The surface covered by this binder ran along an exposed strand near the target's N-terminus and on into a neighbouring patch of aromatic side chains, with charged residues around the rim. The target was a bacterial thiamine pyrophosphate enzyme N-terminal TPP-binding domain-containing protein, and the binder was a 70-residue minibinder that met it with a helix and three strands.

Here is the target sequence, which may be one domain of the protein: MADCATNGITFCEGHFVVSSRKIVEALKQQNITHAIGVPDNGSAQIYERLRKESDIEVITVSREGEAFAVAAGLFVGGKKPVIIIQNTGFLESGDAFRGTVYNMKIPVVVFIGYRGFHNRDEHGKWVDSVASFLEPTLKAWSLPYKMLASDTDITSIDWAFQKSAETSLPSAVLLIGHAK

And here is the starting binder: SSYADKVKELVKEALRLGLRRLSDIRNFLAEKLKNDKTIRSVYLSRLGGFVYAQVTDKDGDSHIVASPAQ

Co-folded model of the target and the binder:
Amino acid sequence: MADCATNGITFCEGHFVVSSRKIVEALKQQNITHAIGVPDNGSAQIYERLRKESDIEVITVSREGEAFAVAAGLFVGGKKPVIIIQNTGFLESGDAFRGTVYNMKIPVVVFIGYRGFHNRDEHGKWVDSVASFLEPTLKAWSLPYKMLASDTDITSIDWAFQKSAETSLPSAVLLIGHAK
Amino acid sequence: SSYADKVKELVKEALRLGLRRLSDIRNFLAEKLKNDKTIRSVYLSRLGGFVYAQVTDKDGDSHIVASPAQ
């Protein structure tokens, strides 16, 4: 990753790559006890590193909506969960989200893999509705969010935890690309 | 946001002028943004025929814009 500061603006160039190590380190610093979700290609290295290099318990569910209910139960039981899912499953999970963590006022952070983000037509428009529906839906569901596309914005994770703590509501981190 | 759209338009201009290397586009942006007070960082990446720019403001808010490169 090449960095260059010019006129007080930092310019970087390279590939959008997020280190799974830095993500897991941030989760450890937040005292996360459980990670719940459905692994996909974008999150696979995060899940592998959680299992190999942390005490965070990984709970794999069959459908993403279940992750919200499991996380709600864990929080009520005195644990500190994080949810790691893909946008397809998040869009499917609206009623589970509303009826559990949102209504119960649970300050859980949701990592949402942004499938389809790089799949665009010749004019740069998204060709897959899973990408084009995500941010409008997050806004409609009152879910504040920040992007996580590279190590330069790893502090988006700390922001999400702080935001949820302040609001007693969920916040999201949108994972762009594959964590490595 | 208006700062992300400004960067998107500058990347389009750089590409129209024939700049293709990310470092050349970066230098073009640095010159055009030399008096900007709102942007903290610009991260350029190329993937799949697009130049992506992640633009982060002084408050830490960011947006990613994409410009066709070919």

Every structure and every shift in binding that follows came from computation, not from measurement.

## Step 1: S23N, Y43N and I64V

Three swaps came first, S23N, Y43N and I64V, and predicted affinity fell. Tyr43, on the binder's first strand, had lain against target residues including Cys12, Gly14 and Phe16, while binder Ile64 had touched the target's Phe16, Phe117 and Ile176. Binder Ser23 had only grazed the surface. The variant could not be placed reliably, so we cannot single out a cause.

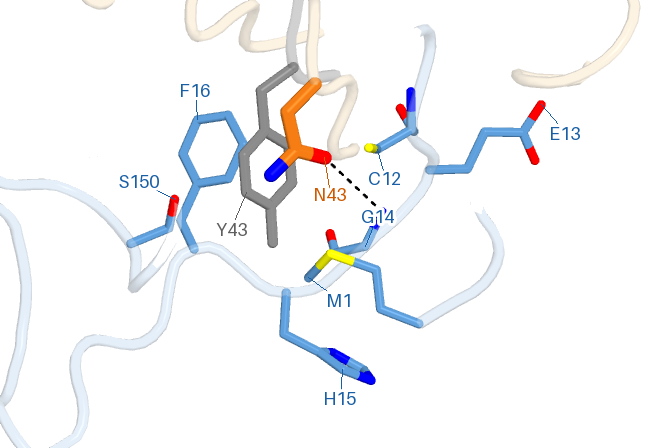
Y43N near target Cys12, Gly14 and Phe16, with the old side chain in gray, the new one in orange and target residues in blue. In every panel, a dashed line is a polar contact in that particular model; some don't hold up in repeat predictions, and the text doesn't count them.

## Step 2: R40Y, L44K and Y52Q

With R40Y, L44K and Y52Q, the modelled interface deteriorated sharply. Binder Arg40 and Leu44 had paired with the target strand through backbone hydrogen bonds. Tyr52, on the binder's second strand, had nestled against the target's Phe16, Phe117 and His118 and hydrogen-bonded to its Arg120. Losing that ring was a plausible cause, but no dependable pose emerged and the swaps came together.

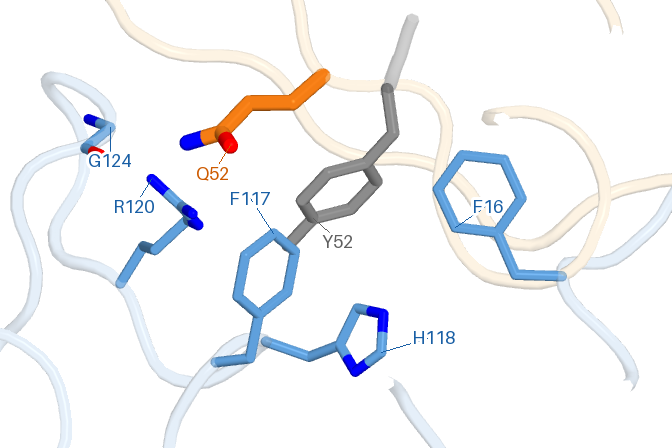
Y52Q, laid onto the earlier design's pose, beside target Phe16, Phe117, His118 and Arg120.

## Step 3: S41D

S41D alone was predicted to diminish binding. The first-strand serine had rested on target Thr10, whereas aspartate only brushed it and nearby Ile9. Binder Tyr52 also traded its hydrogen bond to target Arg120 for one to the His118 backbone. Perhaps a charged group suited this spot less well than a small, neutral hydroxyl.

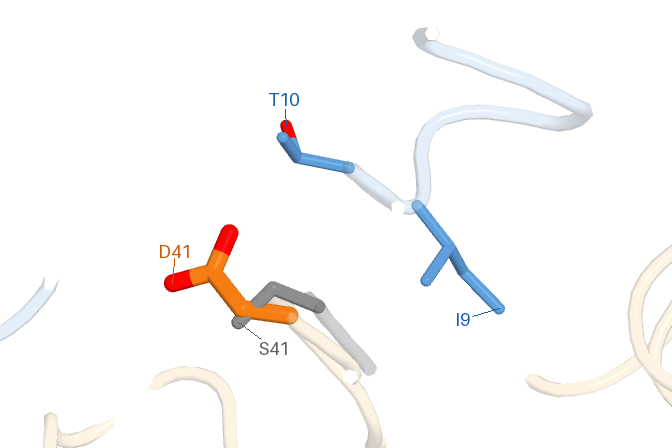
S41D beside target Ile9 and Thr10.

## Step 4: Y52I

Next came Y52I, and predicted affinity fell steeply. This one swap left the binder without a convincing placement. Isoleucine is hydrophobic, but it has neither a flat ring for the target's aromatic patch nor a hydroxyl for its Arg120, so greasiness alone was apparently not enough.

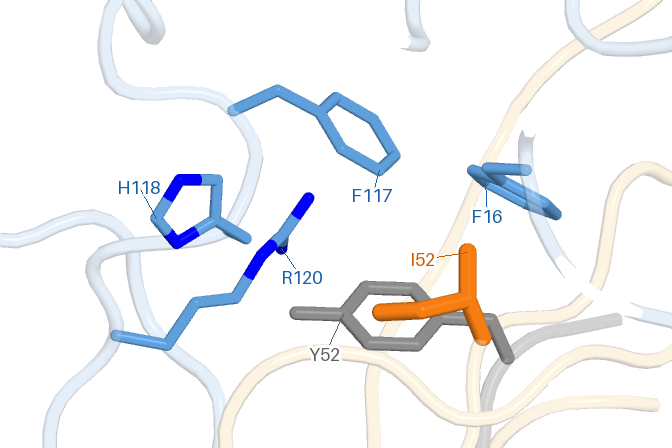
Y52I among target Phe16, Phe117, His118 and Arg120.

## Step 5: L33V, I39L and Q54Y

Together, L33V, I39L and Q54Y were predicted to diminish binding greatly. Binder Leu33 and Ile39 had covered target Phe11 and Ile9, respectively, and binder Gln54 had touched target Phe16 while hydrogen-bonding to Asp153. The variant had no trustworthy pose, and either the reshaped hydrophobic contacts or the bulky tyrosine could have been responsible.

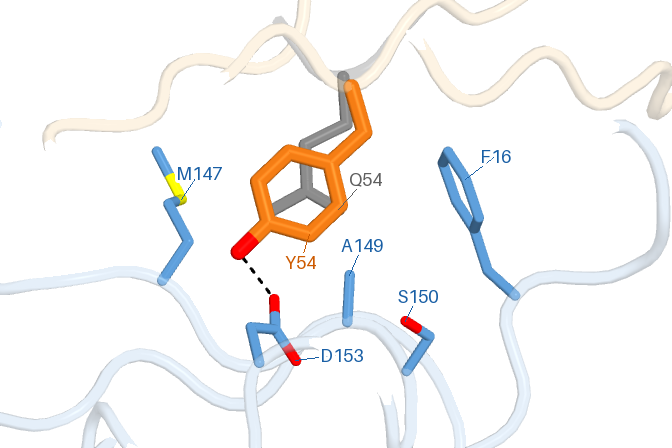
Q54Y near target Phe16, Ala149 and Asp153.

## Step 6: I64Y

After I64Y, the modelled interface deteriorated badly. Isoleucine on the binder's third strand had fitted against the target's Phe16, Phe117 and Ile176. Tyrosine may have been too long or too polar for that hydrophobic nook, although no reliable pose was available to show it. The starting binder was still the best design so far.

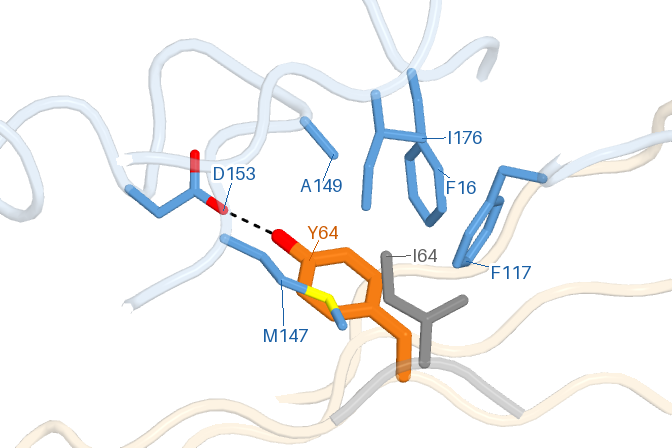
I64Y beside target Phe16, Phe117, Met147 and Ile176.

## Step 7: Q54K

With Q54K, predicted affinity rose sharply. Lysine kept this second-strand position's contact with target Phe16, reached Ala149, and formed a salt bridge with Asp153 where glutamine had offered a hydrogen bond. The likely advantage was a chain that could lie along a ring and still deliver a positive charge to an acid. This became the best design so far.

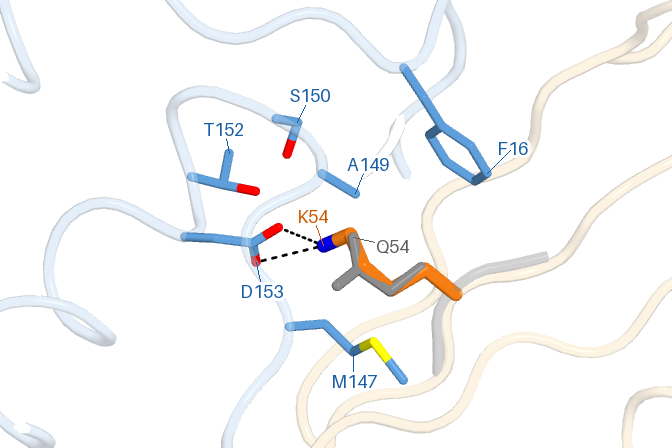
Q54K with target Phe16, Ala149 and Asp153.

## Step 8: L47N

L47N left predicted affinity about where it was. Leucine and asparagine at this first-strand position both leaned on target His118, which suggested that the contact did not need a hydrophobic side chain. The swap was not carried forward.

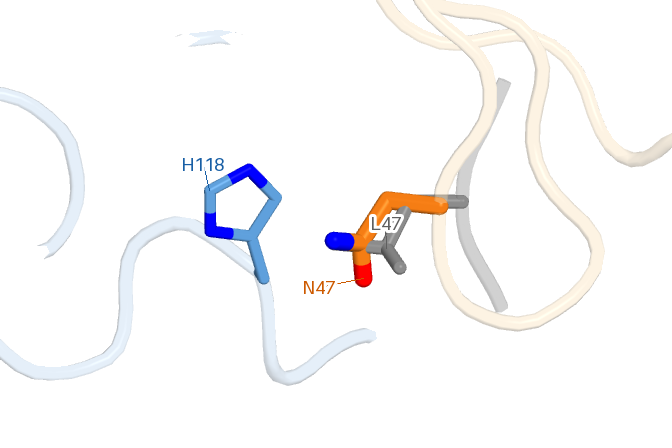
L47N next to target His118.

## Step 9: Y43F

Under Y43F, the modelled interface held roughly steady. Phenylalanine gave up the hydrogen bond to the target's His15 backbone but kept the contacts with its Cys12, Glu13, Gly14, Phe16 and Ser150. The ring, it seemed, mattered more than the hydroxyl. The best design so far kept its tyrosine.

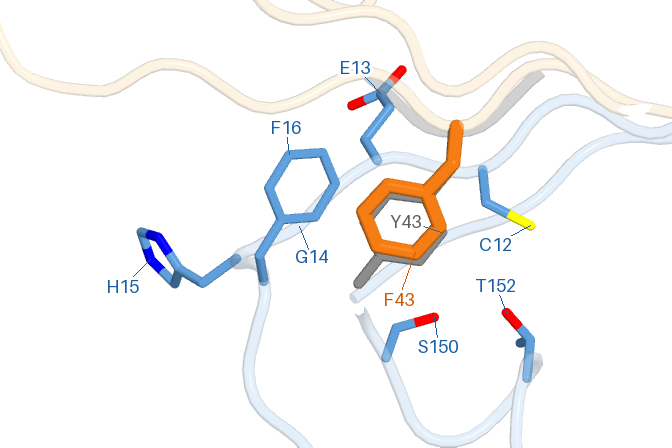
Y43F against target Cys12 through Phe16 and Ser150.

## Step 10: K54A

K54A sent predicted affinity falling a long way. Alanine still touched target Phe16, but it could not reach Ala149 or make the salt bridge with Asp153. That supported the idea that lysine's value lay in its reach and charge.

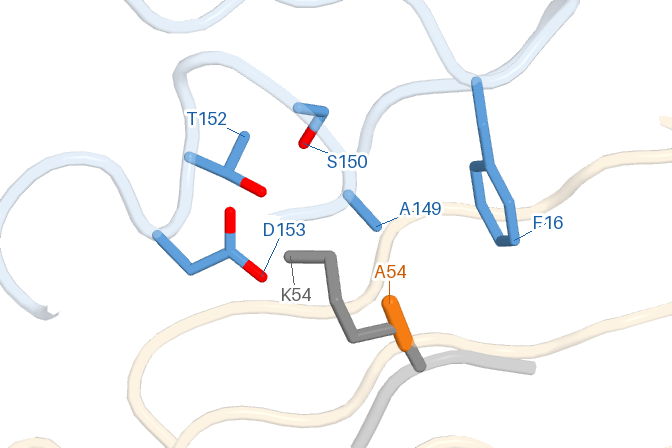
K54A near target Phe16, Ala149 and Asp153.

## Step 11: R40Q, Y43F and A66P

The combination of R40Q, Y43F and A66P was predicted to boost binding. Binder Gln40 preserved the backbone pairing with target Thr10. Binder Phe43 lost its hydrogen bond but added packing against target Met1 and His15, and Pro66, in a binder loop, touched target Gly124 as well as Arg120. Y43F had been neutral alone, so the gain presumably involved one or both of its companions. All three were carried forward.

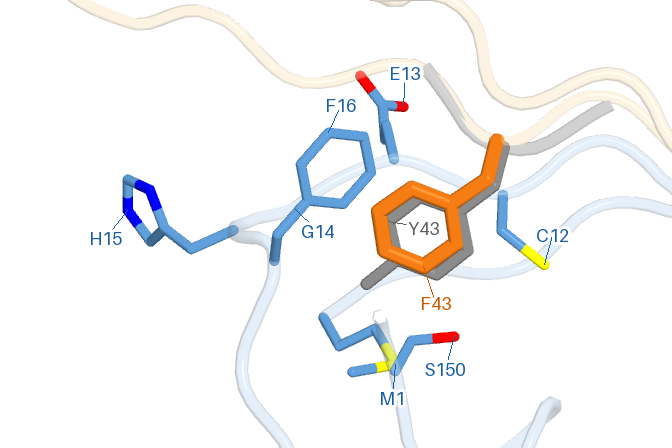
Y43F with target Met1, Cys12 through Phe16, and Ser150.

## Step 12: A30T, K34Y and V42L

When A30T, K34Y and V42L went in, the modelled interface deteriorated severely. Binder Ala30 and Val42 had both sat against target Phe11, with Val42 also part of the backbone pairing, while binder Lys34 had scarcely reached target Asn7. Larger side chains may have crowded Phe11, but without a credible pose that remained a guess.

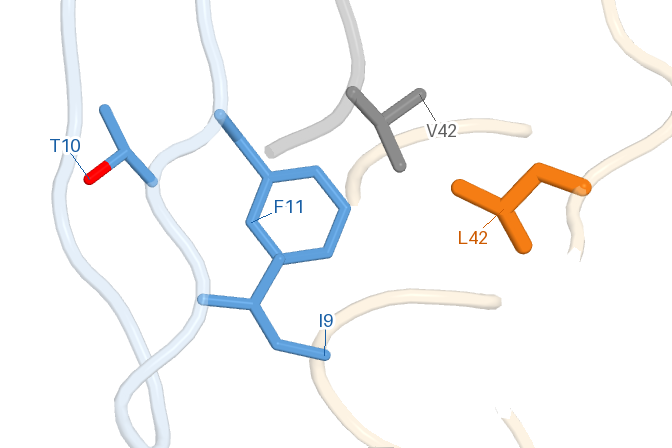
V42L, superimposed on the earlier design's pose, beside target Ile9, Thr10 and Phe11.

## Step 13: L47E

Then came L47E, and the modelled interface improved. Glutamate stayed in contact with target His118 and added hydrogen bonds to His15 and the backbone of Phe16. The binder's tail shifted too, meeting target Tyr114, Phe117 and Trp126, while some packing on target Arg120 was lost. Since asparagine had made no real difference here, glutamate's length or charge probably counted for more than polarity alone. The swap joined the best design so far.

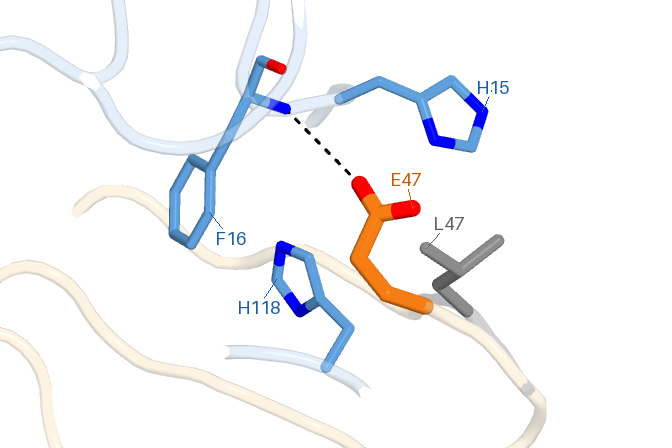
L47E among target His15, Phe16 and His118.

## Step 14: K54R

K54R was predicted to diminish binding substantially. Arginine kept the salt bridge with target Asp153, but lost lysine's contact with Phe16 and the hydrogen bonds it had by then made to Ser150 and Thr152. Binder Glu47 lost its hydrogen bonds as well, and binder Asp61 its salt bridge to target Lys146. Charge was evidently only part of the story, and the broader arginine tip may have fitted poorly.

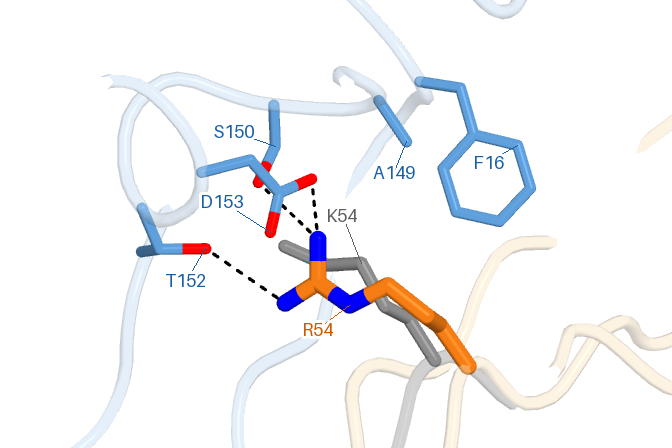
K54R near target Phe16, Ser150, Thr152 and Asp153.

## Step 15: Y52W

With Y52W, predicted affinity fell heavily. Tryptophan still covered the target's Phe16, Phe117 and His118, and it touched Arg120 but made no hydrogen bond to it. Binder Glu47 again lost its hydrogen bonds. The larger ring may have nudged its neighbours out of position, at a cost that new contacts elsewhere did not repay.

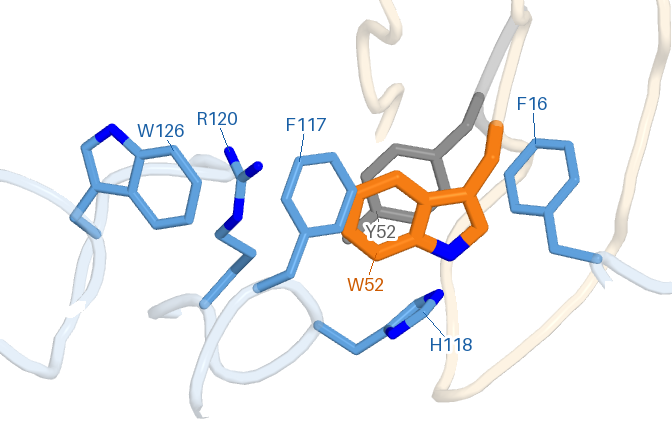
Y52W among target Phe16, Phe117, His118 and Arg120.

## Step 16: Y52E

Y52E made the modelled interface deteriorate greatly. Glutamate formed a salt bridge with target Arg120 and a hydrogen bond with His118, but the packing against Phe16 and Phe117 disappeared. Those polar bonds apparently could not make up for leaving the aromatic patch less covered.

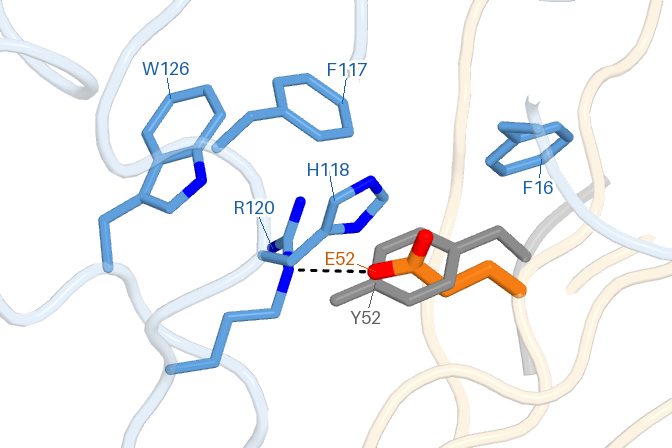
Y52E beside target Phe16, Phe117, His118 and Arg120.

## Step 17: L44Y, Y52H and G60M

L44Y, Y52H and G60M together brought a large fall in predicted affinity. Binder Leu44 had paired with the backbone of target Cys12 and Gly14, and binder Gly60 had just skimmed target Lys146. Given the single swaps at binder Tyr52, histidine was a natural suspect, but it was not tested alone and the variant's placement was uncertain.

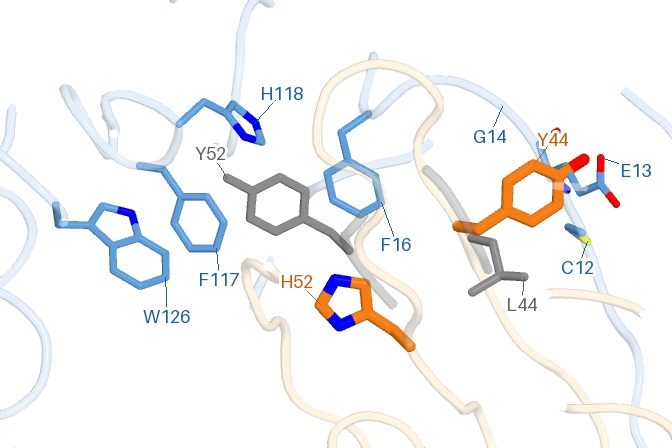
Y52H and L44Y, laid onto the earlier design's pose, with target Cys12, Gly14, Phe16, Phe117 and His118.

## Step 18: A30T

On its own, A30T was predicted to diminish binding. Alanine in the binder's second helix had tucked against target Thr6 and Phe11, with a backbone hydrogen bond to Asn7. Threonine kept only the Thr6 contact, perhaps because its branched side chain held the helix away. The swap was dropped.

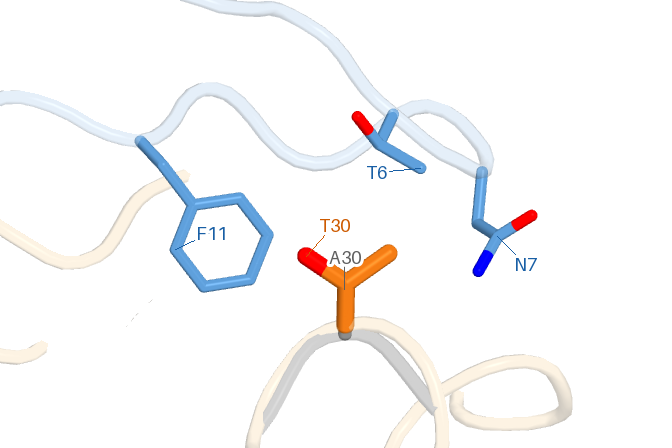
A30T next to target Thr6, Asn7 and Phe11.

## What the predictions favored

The best design overall came from step 13. It carried R40Q, Y43F, L47E, Q54K and A66P, its interface was modelled with confidence, and its predicted affinity stood far above that of the start.

Here is its sequence: SSYADKVKELVKEALRLGLRRLSDIRNFLAEKLKNDKTIQSVFLSREGGFVYAKVTDKDGDSHIVPSPAQ

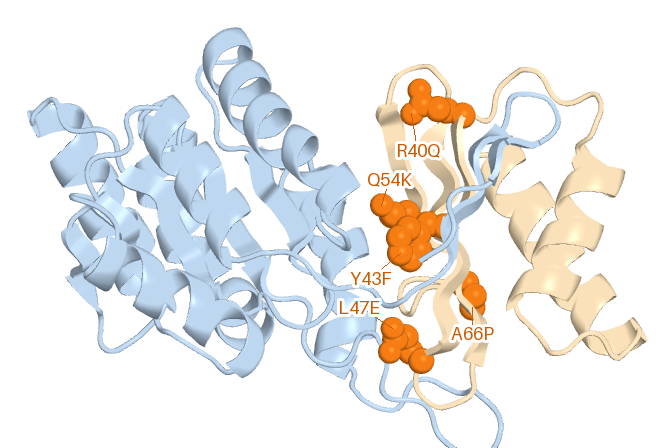
The whole final complex, with the target in pale blue, the binder in pale orange and side chains that differ from the start as orange spheres.

So what did this target want? The predictions favored a binder strand whose positions 40, 42 and 44 paired with the backbone of target Thr10, Cys12 and Gly14, with hydrophobic residues nearby covering target Ile9 and Phe11. Around target Phe16, they favored an aromatic ring at binder position 43, with or without a hydroxyl, tyrosine at 52 and isoleucine at 64. At the rim, they favored lysine at 54 for target Asp153, and glutamate at 47 for target His15 and the Phe16 backbone.

The swaps to avoid in the binder, by the same predictions, were threonine for the small Ala30, an acid at 41, tyrosine at 64, alanine or even arginine for Lys54, and every replacement tried for Tyr52. At positions 52 and 54, the favored side chains did two jobs at once, packing against target Phe16 while placing a polar tip on a nearby partner.